Biochemist: The target is small ribosomal subunit protein uS8: MSLQSTDPIADLLTRIRNAAMVGKTEVRVPISKLKKVVAEQLKKNGYLADVKVEDGKPRGTLVITINEAGKNATFTELTRMSKPGRRMYVSASDIPRVKSGRGIVLVSTSKGVMTGYEAVKQRLGGEVLLKIY

The starting binder is a nanobody, numbered sequentially: QVQLVETGGGSVQAGDSLTLSCAASERLSRDTIVGWYRQVPGKEREPVAALALINGDTNYADSVEGRFTISRDNAKNTMYLRMSSLKPEDTAVYYCAAVVYGYGSGPTQYWGQGTQVTVSS

Structure prediction before any mutation:
Amino acid sequence: MSLQSTDPIADLLTRIRNAAMVGKTEVRVPISKLKKVVAEQLKKNGYLADVKVEDGKPRGTLVITINEAGKNATFTELTRMSKPGRRMYVSASDIPRVKSGRGIVLVSTSKGVMTGYEAVKQRLGGEVLLKIY
Amino acid sequence: QVQLVETGGGSVQAGDSLTLSCAASERLSRDTIVGWYRQVPGKEREPVAALALINGDTNYADSVEGRFTISRDNAKNTMYLRMSSLKPEDTAVYYCAAVVYGYGSGPTQYWGQGTQVTVSS
């Protein structure tokens, strides 16, 4: 058993990938503000079926439903972009492009975590957290 | 280039246990998910179990949950699938796989040659 907490977003994405790989639809992790915000953005953009919080001791649990039982996950690829030892900061004009209507990036900006499309629209740069499609 | 070699397959009776091993030719990065898949002739390869190296998270296909356990020995670069309460339906060629998820790029997949498991009733 070896636990690593140097990149909580990578840990979250790995749990989602691992579950999806074998057809499991639910992922349960200890809640954190960053994990919740990322998961909610993925749900808002149609890549997760549900995200909810269950109260618990001493902290709540973030409960993520990837897809409905008996169906496939709605994403093909889930890629961590920025990493702790080499953060990926870009201007609005340099936000990585995804194929039209086929995916998003999430960017952490001064105005919060948002899609690359929304960040470009607001002329905000930031840290590119992940790509999904 | 990572090479994966499975060993430990064979013929057993229903109800028996068997452990498969998968040796990697070099140390796998923490960003790797290792897994076991199986294939019955004429059917597509199906996932059985997955283990994420970065945090130890494991998941199993419903058909094997409670009976199979995936594990790893970091010192030997070896992954295992411990199969208990084997059924004739578990008969298949078992493949180990390593899927390396880097930052900024899509995954790279490595596969072993497969090892036959036969479970007689």

Structural biologist: All structures and binding effects here are model predictions, not experimental findings.

Biochemist: The first step mutates the binder's CDR2 with L51V and N59L. L51 grazes target N18, while N59 rests against target N18, A19, V22 and K24. What does the pair do to binding?

Structural biologist: It weakens predicted binding, so the starting design remains the template. No reliable pose emerges, leaving the cause unclear.

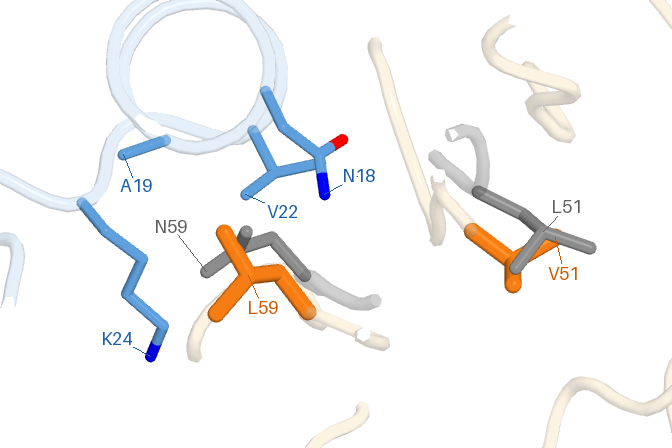
N59L and L51V near target N18, A19, V22 and K24, with old side chains gray, new ones orange and target residues blue. Each close-up shows one of several predicted models, with close polar atoms joined by dashes; the discussion ignores those that don't recur across predictions.

Biochemist: A52 and N55, also in CDR2, both skim target T14, with A52 near N18 and N55 near D11 and R15. What's the outcome of A52L with N55Y?

Structural biologist: A predicted reduction, with an uncertain pose. Both side chains grow, so crowding is possible.

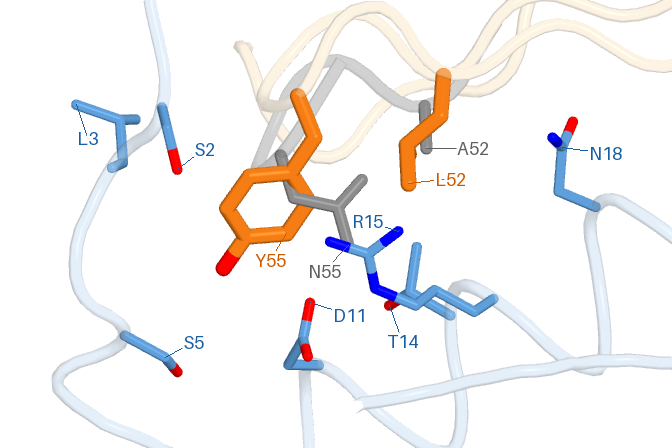
N55Y and A52L with target D11, T14, R15 and N18.

Biochemist: Suppose D57S and S105R are present. CDR2's D57 forms a salt bridge with target R15 and hydrogen bonds with N18; CDR3's S105 brushes target E77 and T79. Is this a poorer binder?

Structural biologist: Yes, a poorer one in the model, which cannot place it confidently. Serine lacks the charge to pair with R15, a plausible cost.

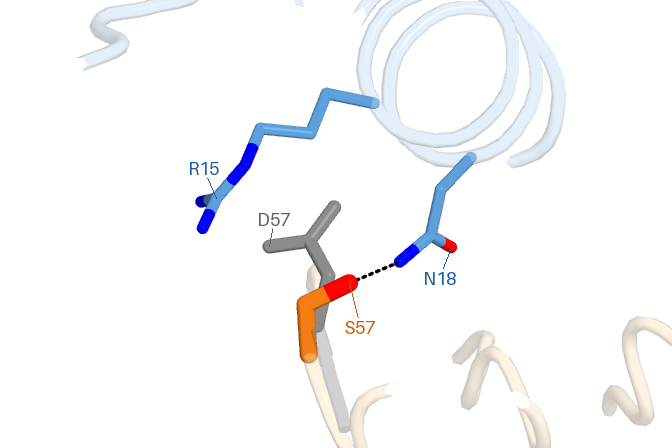
D57S beside target R15 and N18.

Biochemist: What does S105R do alongside T58I, at a CDR2 position that just reaches target N18?

Structural biologist: The pair strengthens predicted binding and enters the template. I58 and R105 only graze target N18 and T79 respectively, though binder Y103 now meets target P84. Neither mutation can take sole credit, but the result points to D57S as the previous step's problem.

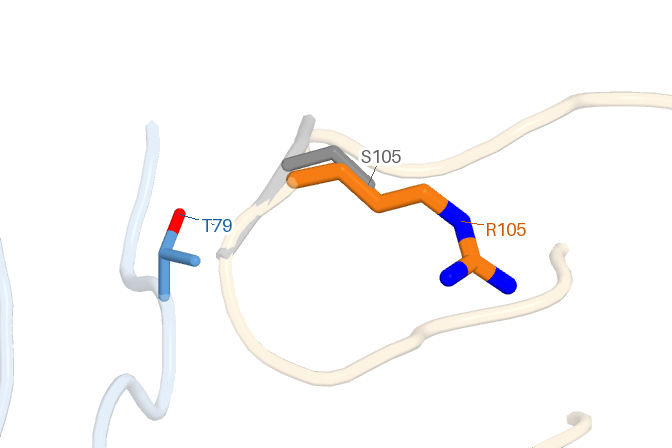
S105R beside target T79.

Biochemist: In CDR2, A50 lies lightly against target N18 and V22; in CDR3, Y101 leans on target R17. What's the outcome of A50Q with Y101D?

Structural biologist: A large predicted reduction, without a dependable pose. Glutamine may not fit, and aspartate, despite its complementary charge, loses the ring that lay against the arginine.

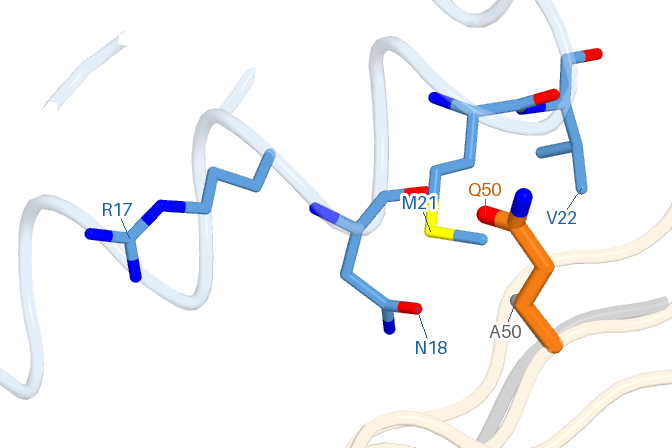
A50Q laid onto the template's pose, with target R17, N18, M21 and V22.

Biochemist: Suppose we have I58L and Y103F. I58 skims target N18, while CDR3's Y103 hydrogen-bonds to target D7 and nestles against R80, S82, K83 and P84. Does binding suffer?

Structural biologist: Yes, it is predicted to. L58 still skims N18, and F103 keeps most of the packing but loses D7 and P84. Binder N59 gains target N18, while binder I33 leaves target T14. The missing hydroxyl is a likely cause, though not isolated.

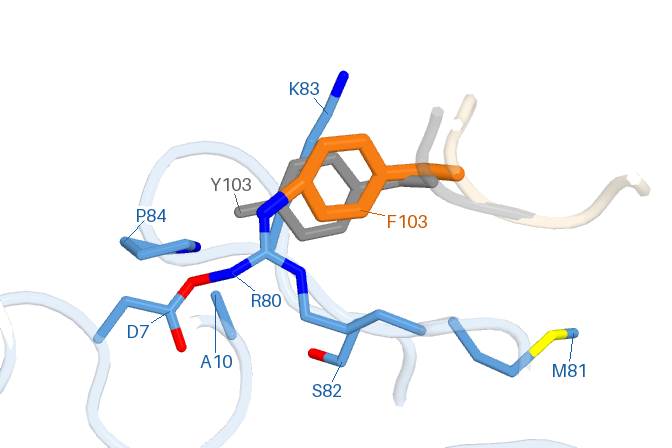
Y103F with target D7, R80, S82, K83 and P84.

Biochemist: In the template, N59 sits against target A19, V22 and K24. What does N59D do?

Structural biologist: It sharply weakens predicted binding, and no clear pose remains. Aspartate has nearly the same shape, so charge is the likely problem: burying it beside A19 and V22 may cost more than K24 repays.

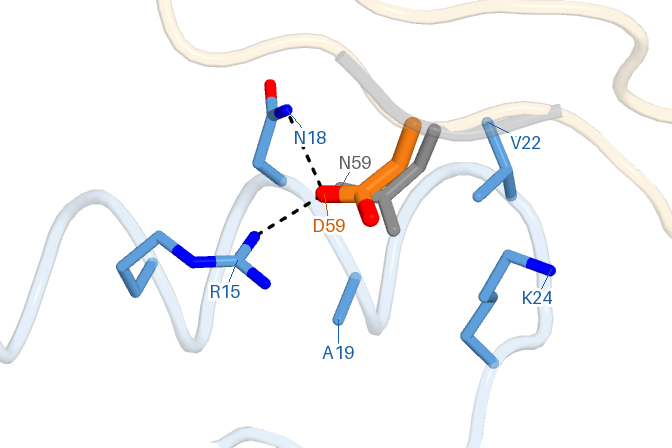
N59D with target A19, V22 and K24.

Biochemist: What's the outcome of A52Y with D57Q? A52 is just within reach of target T14 and N18, and D57 holds target R15 and N18.

Structural biologist: A steep predicted reduction, with the pose unresolved. Again position 52 grows and position 57 loses its charge; either could be responsible.

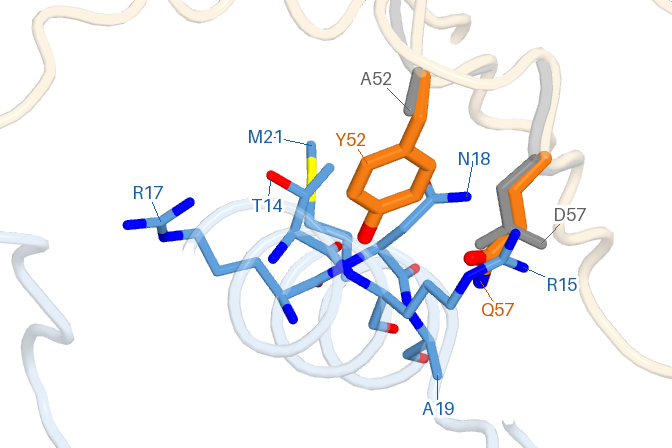
A52Y and D57Q laid onto the template's pose, with target T14, R15 and N18.

Biochemist: Suppose CDR3 carries Y103R and G106S. Y103 spans target D7 and the stretch around S82, and G106 brushes target E77. Is the binder poorer?

Structural biologist: Yes, the prediction is poorer. R103 finds no lasting contact, and S106 only grazes target E77 and Y133. Binder G104 loses its backbone hydrogen bond with target R80, and binder I33 leaves target T14. The tyrosine ring probably helps seat this loop.

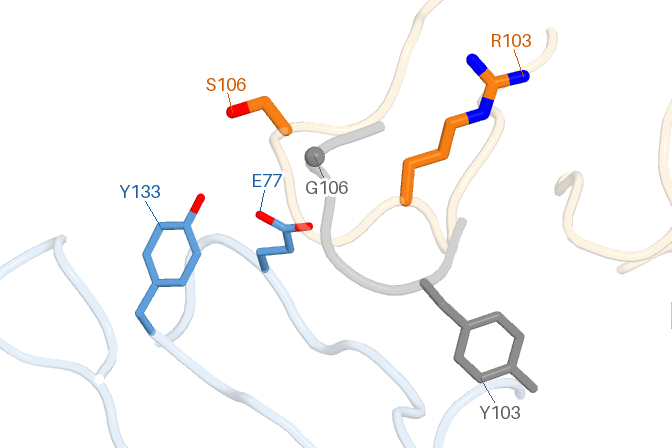
Y103R and G106S near target E77 and Y133, with the old binder laid onto the new pose.

Biochemist: What do D57H and R105K do? D57 pairs with target R15 and bonds to N18, while R105 only skims target T79.

Structural biologist: They weaken predicted binding. H57 packs against R15 and hydrogen-bonds to it and N18, but the salt bridge is gone, as is binder N55's hydrogen bond with target D11. K105 lightly meets target E77 and T79. Hydrogen bonding alone seems not to replace the charge at 57.

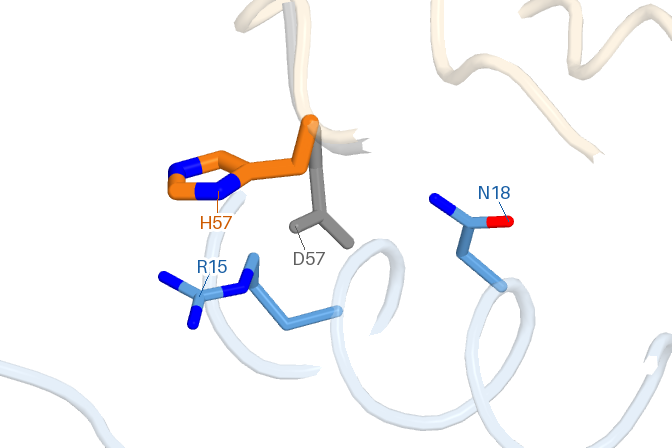
D57H beside target R15 and N18.

Biochemist: Y101 covers target R17, and Y103 bonds to target D7 while lying along R80 and its neighbors. What's the outcome of Y101V with Y103N?

Structural biologist: A large predicted reduction, with no trustworthy pose. Removing both rings presumably strips away much of CDR3's packing surface.

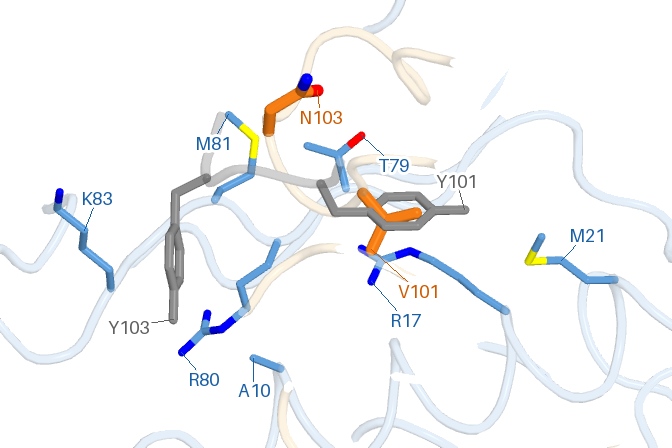
Y103N and Y101V laid onto the template's pose, with target R17, R80 and K83.

Biochemist: Suppose CDR3 has G102H and Q109T. G102 brushes target T79 and R80, and Q109 makes no consistent contact. Is this a poorer binder?

Structural biologist: No, a better one in the model, and both mutations join the template. H102 touches the same residues just as lightly and T109 stays clear, so contacts don't explain the gain. Replacing glycine might stiffen the loop.

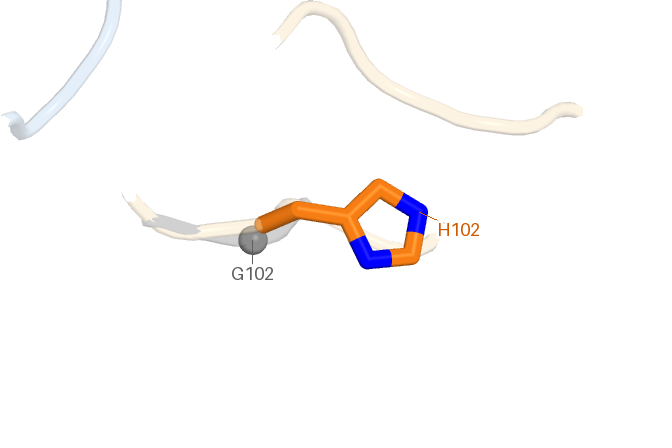
G102H, with no target residue close enough to be drawn.

Biochemist: H102 skims target T79 and R80, and G106's backbone now hydrogen-bonds to target E77. What do H102R and G106S do?

Structural biologist: Nothing notable; predicted binding holds steady, and the template stays. R102 makes the same light contacts and S106 also bonds to E77, suggesting some tolerance at both positions.

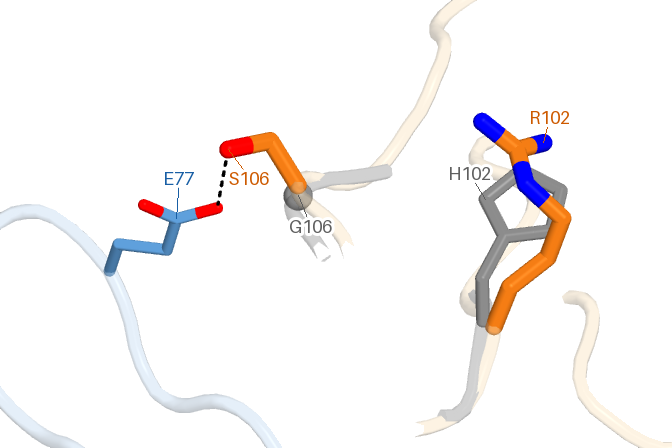
G106S and H102R, with target E77.

Biochemist: N55 hydrogen-bonds to target D11, and R105 grazes target E77 and T79. What's the outcome of N55S with R105S?

Structural biologist: A predicted reduction. S105 keeps those glancing contacts, but S55 loses its hold, and binder I54 slips off target T14. Serine may be too short to reach D11, although undoing S105R could also matter.

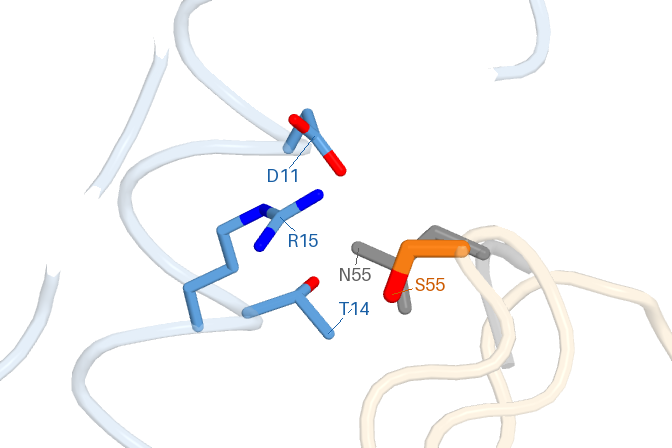
N55S with target D11, T14 and R15.

Biochemist: Suppose I54L is present, in CDR2 where isoleucine rests on target T14. Does binding get poorer?

Structural biologist: No, it is predicted to improve, and the mutation is kept. L54 retains T14 and adds target L3 and A10. Leucine branches farther from the backbone, which probably lets it reach this small nonpolar patch.

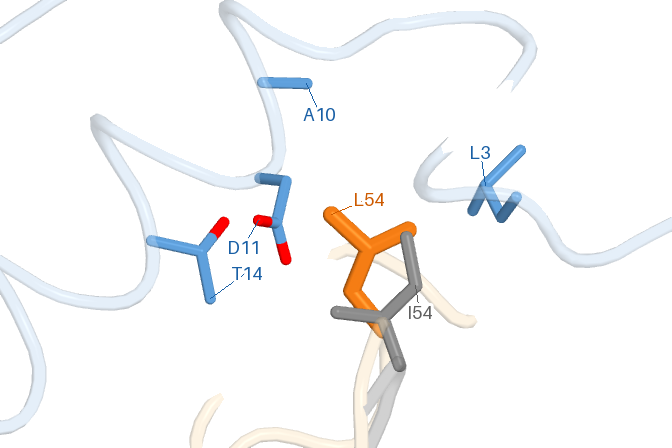
I54L with target L3, A10, D11 and T14.

Biochemist: Which design is best overall, and what does this target want?

Structural biologist: The one carrying I54L, T58I, G102H, S105R and Q109T, predicted to bind far better than the start, with a confident interface: QVQLVETGGGSVQAGDSLTLSCAASERLSRDTIVGWYRQVPGKEREPVAALALLNGDINYADSVEGRFTISRDNAKNTMYLRMSSLKPEDTAVYYCAAVVYHYGRGPTTYWGQGTQVTVSS

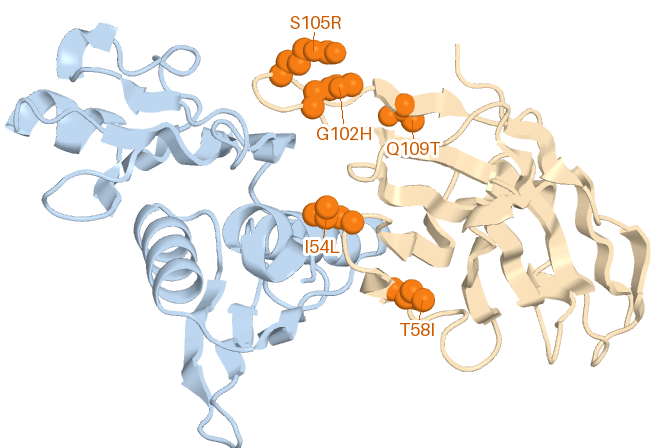
The final complex, target pale blue and binder pale orange, with side chains that differ from the start as orange spheres.

In CDR2, the predictions favor leucine at 54 for target L3, A10 and T14, asparagine at 55 for target D11, aspartate at 57 for target R15 and N18, and neutral asparagine at 59 beside target A19 and K24. In CDR3, they favor tyrosines at 101, against target R17, and at 103, bonded to target D7 and packed on R80, S82 and K83.

Binder I33, P47, A50 and V99 surround target M21, binder D62 and E65 pair with target K24, and the backbone at 104 and 106 bonds to target R80 and E77, though these contacts are not tested individually.

The predictions argue most directly against a negative charge at 59. From paired mutations, they also discourage bulk at 50 or 52, losing the charge at 57, and replacing either of those tyrosines.